Fitting an antibody to a bacterial TIGR04540 family protein

A methionine sits on a short loop between helices of our target, a bacterial TIGR04540 family protein, with a lysine beside it and an isoleucine two places back. The binder is an antibody Fv aimed at this patch. Every structure and outcome here is a computer prediction, with nothing measured.

Target sequence: MNILKNPTTVKLLAAQLILACDAYISMKISEKQFKDLIFHYASYHGTKLFSHNGINPTVINRIGKKRLELVNIMLQGFQYKL

Starting design: VH: QVQLQESGPGLVKPSETLSLTCTVSGFSITSSPWHWVRQAPGKGLEWLGVIFSSGFTFYNTPFTSRLTISVDTSKNQFSLKLSSVTAADTAVYYCARATGQYFDHWGQGTLVTVSS VL: EIVLTQSPDFQSVTPKEKVTITCRASQSVEDELHWYQQKPDQSPKLLIKHASELESGIPSRFSGSGSGTDFTLTINSLEAEDAATYYCQQAESPQITFGQGTKLEIK

Modelled complex:
């Protein structure tokens, strides 16, 4: 599965989150691989992933509630939880 | 030895809630995703849903409004509740362990009959 | 949802024959197609994982092949104990699905 590590837009980041969440649910990637990717997006693409009060509403709208739940679970322990 | 065993009432009345428990031995319940699969008499296998160690659940689309899968780590068990049952929910219910994308361990199965 | 269609639904077979069961996916599942055997009144048993990888303890007369959408389970010399129902299964998508099953009986 080709998941972009460095998406250049919010739309592209949301598309990668969909791919990553679905890959994790399908057990194609390990929890460690998935969490590492989510932490990478939070660290290097935080301006796309986050807004003032948490996850960017544009990302939420594109990935849906179930995947948002999963992203939030994986972000546990990330020191820049915005 | 990893063993899974289903338990619960074998008879449930229509409109009530079907409730089953899977007891896991030989593995910690927190080490793997855990699944429920059912098989109506004379029919094929139907995947119901999964629970991950984090508590995240994902259900087969037809069951999203009626199905709850949960885990009790203190008892090394996970469970299934299916609300508003009808005769169509009569089936053998299996709990199963996934390694990767396939099921390598299955419980013995328990028949649940939905009848007045 | 990825639909898995098995063929045939039923086959009456003579011991020592070669038996071929097919599974066709409605869209590509790459190599994430797995095969199970289920004997009457028993739980399913994993035979083949990742399309072609024989599970430990399964006799070598069983083999699997295919990728993408078209997959085959082969029993090269049928034994009487192989009378069972066979299912394919995919988890390429989060919605796990099984084929409808292929029942083999001894003639």
């Amino acid at each position: 599965m080709n998941i972009l590590k460095n998406p250049t837009t919010v739309k592209l980041l949301a598309a990668q989150l969909i791919l990553a969440c679905d890959a994790y649910i399908s057990m194609k990637i390990s929890e460690k691989q998935f969490k590492d990717l989510i932490f990478h997006y939070a660290s290097y693409h935080g301006t796309k992933l986050f807004s003032h009060n948490g996850i960017n509403p544009t990302v939420i709208n594109r990935i849906g509630k179930k995947r948002l739940e999963l992203v939030n679970i994986m972000l546990q322990g990330f020191q820049y939880k915005l | 030895q990893v063993q899974l065993q289903e338990s619960g009432p074998g008879l449930v009345k229509p409109s009530e809630t079907l409730s089953l428990t899977c007891t896991v031995s030989g593995f910690s319940i927190t080490s793997s995703p855990w699944h429920w699969v059912r098989q109506a008499p004379g029919k094929g296998l139907e995947w119901l849903g999964v629970i991950f160690s984090s508590g995240f659940t994902f259900y087969n689309t037809p069951f999203t409004s009626r199905l709850t899968i949960s885990v009790d780590t203190s008892k090394n068990q996970f469970s299934l509740k299916l609300s508003s049952v009808t005769a169509a929910d009569t089936a053998v219910y299996y709990c199963a362990r996934a390694t990767g994308q396939y099921f390598d361990h299955w419980g013995q199965g328990t028949l649940v009959t939905v009848s007045s | 949802e990825i639909v898995l269609t098995q063929s045939p639904d039923f086959q009456s077979v003579t011991p020592k024959e070669k038996v071929t069961i097919t599974c066709r996916a409605s869209q590509s599942v790459e190599d994430e197609l797995h095969w199970y055997q289920q004997k009457p009144d028993q739980s399913p048993k994993l035979l083949i994982k990742h399309a072609s990888e024989l599970e430990s303890g399964i006799p070598s007369r069983f083999s699997g092949s295919g990728s993408g959408t078209d997959f085959t389970l082969t029993i090269n010399s049928l034994e009487a104990e192989d009378a069972a129902t066979y299912y394919c299964q995919q988890a390429e998508s989060p919605q796990i699905t099984f084929g409808q099953g292929t029942k083999l009986e001894i003639k």

Binder residues carry H: or L: for the heavy or light chain, and target residues have no prefix. Numbering runs sequentially along each chain. At the start, H:Pro33 and H:Ala98 flank the methionine, Met27. The CDR-H2 phenylalanines gather around Ile25, while CDR-L3 reaches Asp22, Ile25, Ser26 and Lys28. Each variant is built on the working design, meaning the best one so far.

Variant 1. H:P33L replaces a proline resting on Met27, and H:T57H replaces a threonine with a backbone hydrogen bond to Lys66. With both in place, the binder is predicted to fall far short of the working design. It cannot be placed reliably on the target, so no contacts explain the loss, and neither change can be singled out.

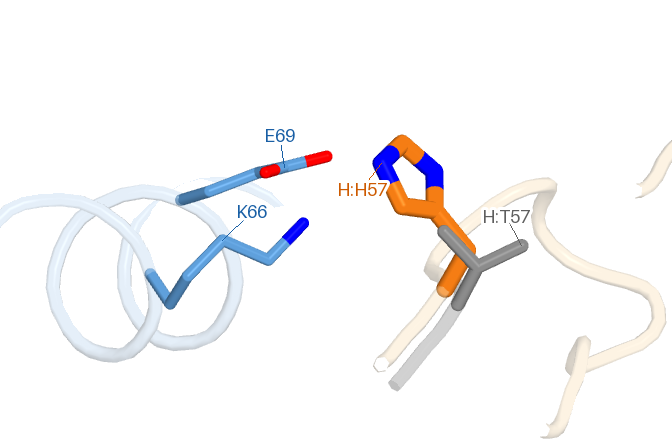
H:T57H near Lys66 and Glu69, with the old side chain gray, the new one orange and target residues blue. In every panel, a dashed line is a polar contact in that particular model; a bond that most other predictions lack is treated as absent in the text.

Variant 2. L:P94T changes a CDR-L3 proline lying against Asp22 and Ile25. The binder is predicted to hold the target more firmly, and the change stays. Threonine keeps the same partners. Elsewhere, H:His35 meets Met27 and H:Ser53 hydrogen-bonds to Glu31, while L:Ala91 loses its backbone bond to Ser26. Removing the rigid proline may let the whole interface resettle.

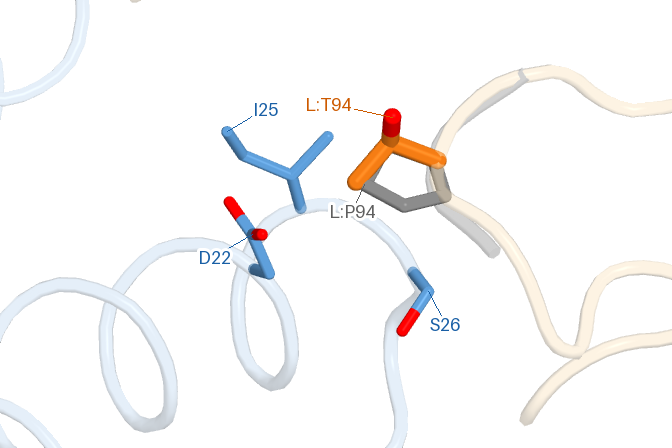
L:P94T with Asp22, Ile25 and Ser26.

Variant 3. H:G100K adds a long, positive side chain at a CDR-H3 glycine that only grazes Met27. Against the working design, the prediction is better, so lysine is carried forward. Its contact with Met27 remains marginal, leaving the gain unexplained.

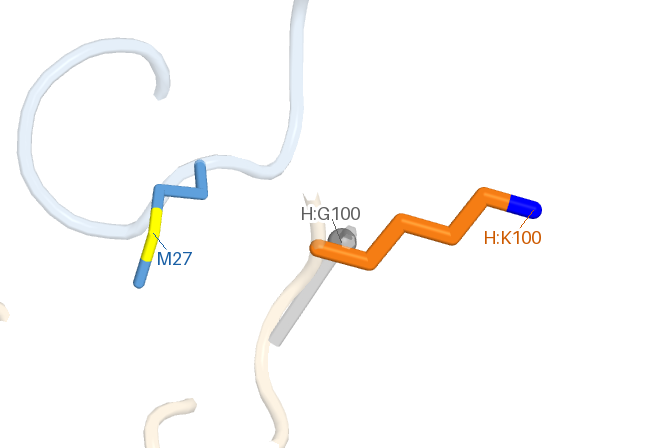
H:G100K beside Met27.

Variant 4. H:K100D reverses the charge of that lysine at the edge of Met27. With aspartate in place, the binder is predicted to underperform the working design. Aspartate finds no lasting partner on the target. Charge or reach may matter here, though such faint contacts cannot settle which.

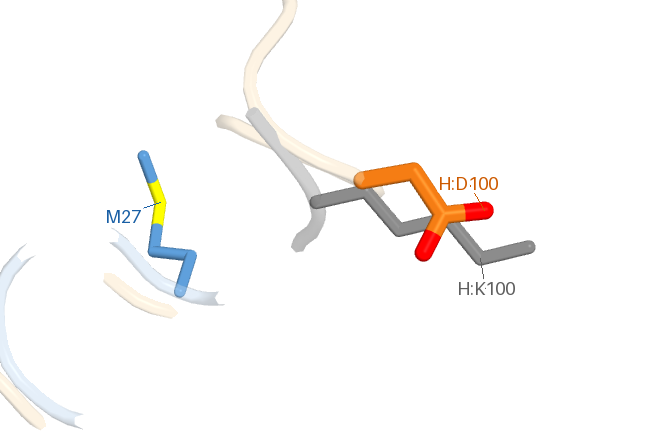
H:K100D beside Met27.

Variant 5. L:S93G removes the side chain of a CDR-L3 serine that brushes Ser26. The modelled binder holds the target less firmly. Glycine still brushes Ser26, and H:Phe52 gains contact with Met27, so the contacts show no obvious cost. Glycine may make the loop too flexible.

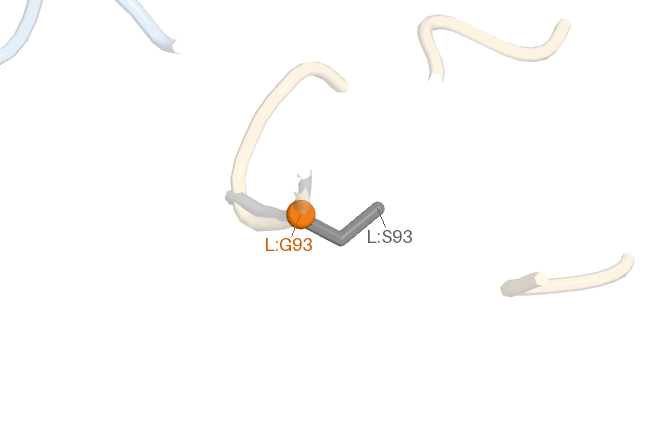
A close view of L:S93G.

Variant 6. H:Q101N shortens a glutamine that hydrogen-bonds to the Ser26 backbone and leans on Met27, while L:T94P restores proline against Asp22 and Ile25. Compared with the working design, the computed result is worse. Asparagine loses the hydrogen bond and only skims Ser26, Met27 and Lys28. Proline keeps its neighbors, and L:Ser93 gains a backbone bond to Ser26. Variant 2 suggests that proline contributes to the loss, though asparagine's shorter reach may too.

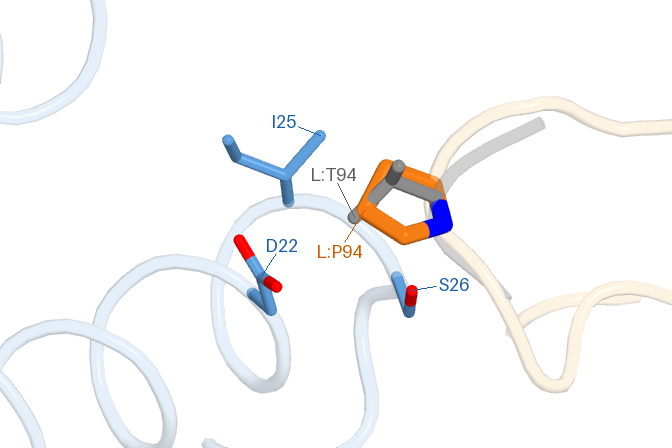
L:T94P with Asp22, Ile25 and Ser26.

Variant 7. L:S93G returns alongside L:I96Q, at positions in faint contact with Ser26 and Met27 respectively. With this pair, the binder is expected to underperform the working design. Both faint contacts persist, and H:Gln101 settles against Ser26. Glycine was already unfavorable alone, so the effect of L:I96Q is unclear.

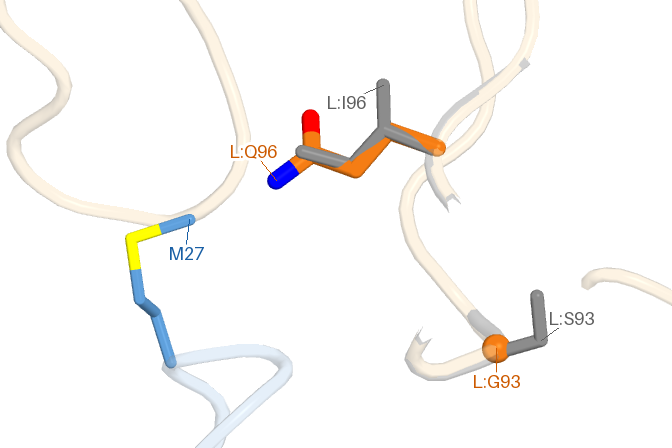
L:S93G and L:I96Q with Met27.

Variant 8. L:E92Y replaces a glutamate that engages Lys28 through a salt bridge and a backbone hydrogen bond. The binder is predicted to hold the target about as firmly, and glutamate stays. Tyrosine gives up the salt bridge but retains the backbone bond, suggesting that the charge pair adds little.

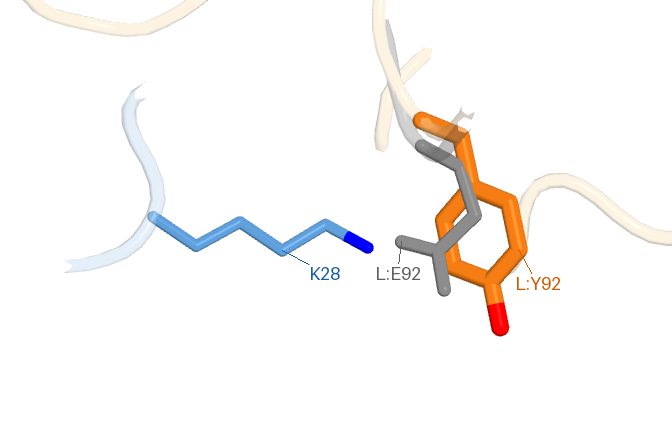
L:E92Y beside Lys28.

Variant 9. H:S53Y and H:S54Y enlarge neighboring CDR-H2 serines. Both lightly touch Glu31, and the second also skirts Tyr24, Ile73 and Met74. Against the working design, the prediction is far worse. H:Tyr53 hydrogen-bonds to Glu31, and H:Tyr54 bonds to Tyr24 and lies on Ile73 and Met74, but H:Phe52 loses Ile25. The bulky rings may gain peripheral contacts at the expense of central packing.

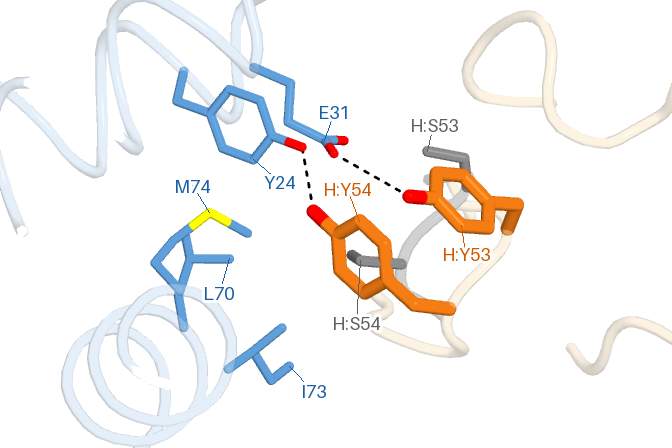
H:S53Y and H:S54Y with Tyr24, Glu31, Leu70, Ile73 and Met74.

Variant 10. H:F58S removes a ring pressed against Ile25 and Lys66, and L:T94V changes the threonine on Asp22 and Ile25. The modelled binder holds the target far less firmly. Valine preserves threonine's contacts, whereas serine scarcely reaches Ile25 and loses Lys66. Lost hydrophobic cover is the likelier cause, although neither change is tested alone.

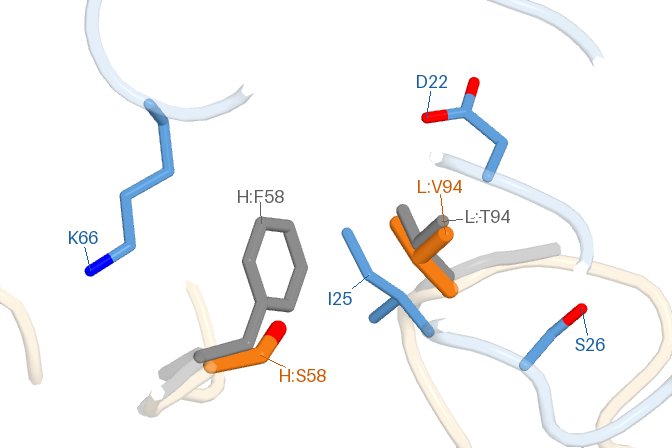
H:F58S and L:T94V with Asp22, Ile25, Ser26 and Lys66.

Variant 11. H:A98E puts glutamate where a CDR-H3 alanine sits against Met27. With it in place, the binder is predicted to trail the working design by a wide margin. No dependable bound arrangement emerges. A larger, charged side chain probably fits poorly so close to the nonpolar methionine.

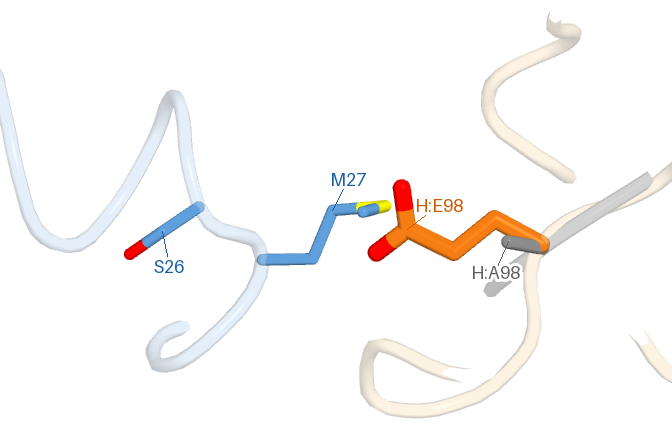
H:A98E laid onto the earlier design's pose, with Ser26 and Met27.

Variant 12. H:T57Y replaces the threonine that makes a backbone hydrogen bond to Lys66. The predicted hold on the target is far weaker. That bond survives and H:Gln101 gains packing against Ser26, but L:Glu92 loses its backbone bond to Lys28. Extra bulk may shift how the Fv sits, which could also apply to the histidine in variant 1.

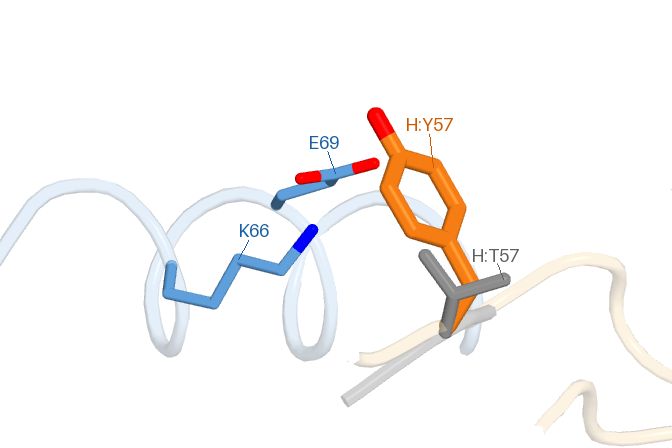
H:T57Y near Lys66 and Glu69.

Variant 13. H:Q101T replaces the glutamine contacting Met27 and the Ser26 backbone, and L:E32Y replaces a CDR-L1 glutamate with no consistent target partner. Relative to the working design, the computed result is better, and both changes are kept. Threonine and tyrosine each nestle against Lys28. Covering the lysine's hydrocarbon stem may outweigh the lost hydrogen bond, but the credit belongs to the pair.

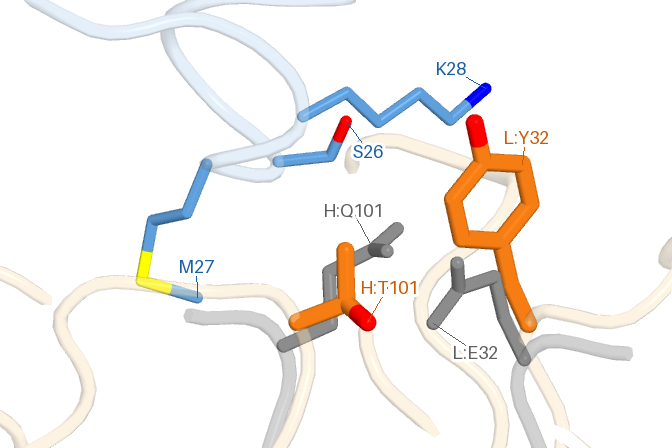
H:Q101T and L:E32Y with Ser26, Met27 and Lys28.

Variant 14. H:P33L, now alone, changes the CDR-H1 proline on Met27. With leucine in place, the binder is predicted to underperform the working design severely. Leucine still meets Met27 and H:Thr101 joins it, but H:Ala98 loses contact. The larger residue seems to disturb the fit around the methionine, consistent with variant 1.

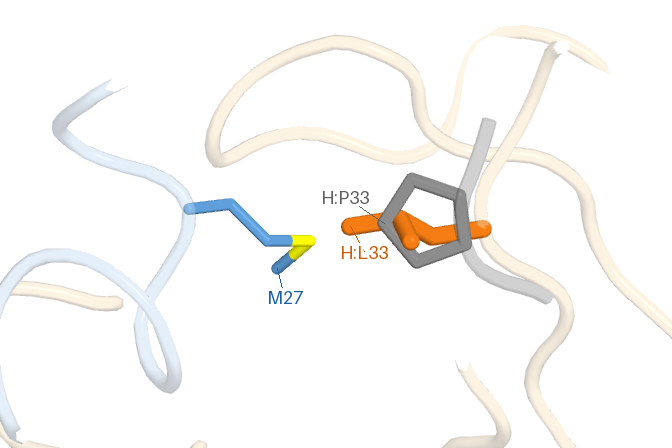
H:P33L beside Met27.

Variant 15. H:F52M replaces a ring lying on Tyr24 and Ile25, while H:K100V replaces the lysine grazing Met27. The binder is expected to hold the target much less firmly. H:Met52 keeps Tyr24 but loses Ile25, valine still grazes Met27, and H:Ser54 gains a hydrogen bond to Tyr24 and a backbone bond to Glu31. Losing Ile25 echoes variant 9, although removing the lysine may also hurt.

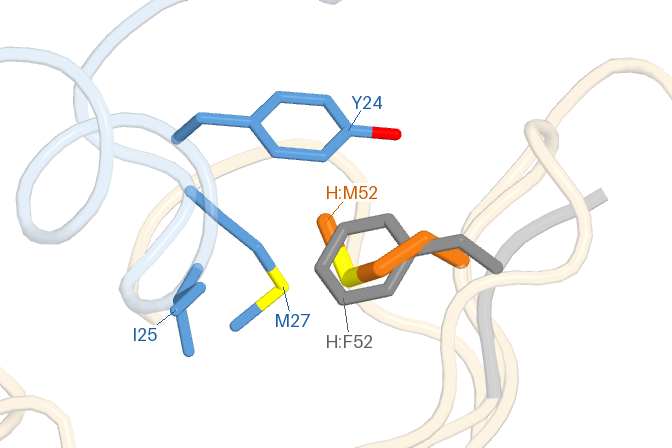
H:F52M with Tyr24, Ile25 and Met27.

Variant 16. L:A91S adds a hydroxyl to an alanine at the fringe of Ser26 and Lys28. Against the working design, the prediction is about equivalent, so alanine remains. Serine makes the same light contacts, and its hydroxyl apparently finds nothing useful to bond with.

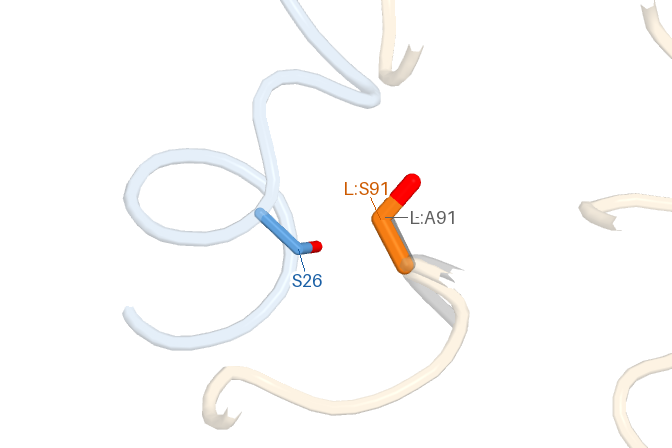
L:A91S beside Ser26.

The best design overall is variant 13, which carries L:P94T, H:G100K, H:Q101T and L:E32Y. It is predicted to bind far better than the starting design, with a confidently modelled interface.

Final design: VH: QVQLQESGPGLVKPSETLSLTCTVSGFSITSSPWHWVRQAPGKGLEWLGVIFSSGFTFYNTPFTSRLTISVDTSKNQFSLKLSSVTAADTAVYYCARATKTYFDHWGQGTLVTVSS VL: EIVLTQSPDFQSVTPKEKVTITCRASQSVEDYLHWYQQKPDQSPKLLIKHASELESGIPSRFSGSGSGTDFTLTINSLEAEDAATYYCQQAESTQITFGQGTKLEIK

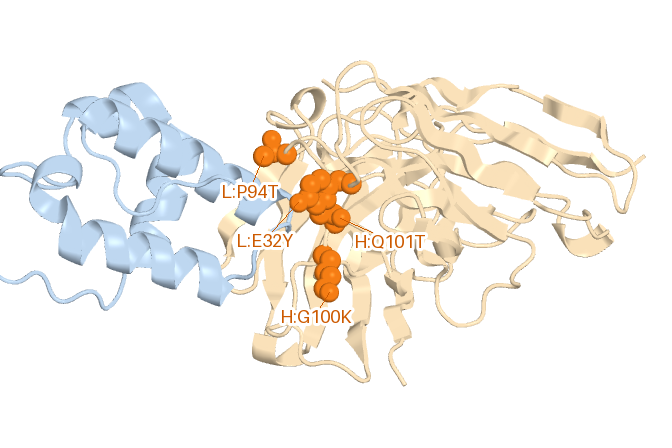
The final complex, with the target pale blue, the binder pale orange and side chains that differ from the start as orange spheres.

For this target, the predictions favor close, largely nonpolar packing around Met27, Ile25 and Lys28. Met27 suits compact residues at H:Pro33 and H:Ala98, with H:His35 alongside. Ile25 suits the aromatic cover of H:Phe52, H:Phe56 and H:Phe58, though H:Phe56, which also spans Lys66, Glu69, Leu70 and Ile73, is never varied. At Lys28, packing from H:Thr101 and L:Tyr32 together is favored, while the salt bridge from L:Glu92 looks dispensable.

The predictions also prefer L:Thr94 to proline, L:Ser93 to glycine, and H:Lys100 to glycine or aspartate. They argue against leucine in place of H:Pro33, glutamate in place of H:Ala98, a ring in place of H:Thr57, and paired tyrosines at H:Ser53 and H:Ser54. Every variant that gives up packing on Ile25 is predicted to fare far worse, even when it gains hydrogen bonds elsewhere.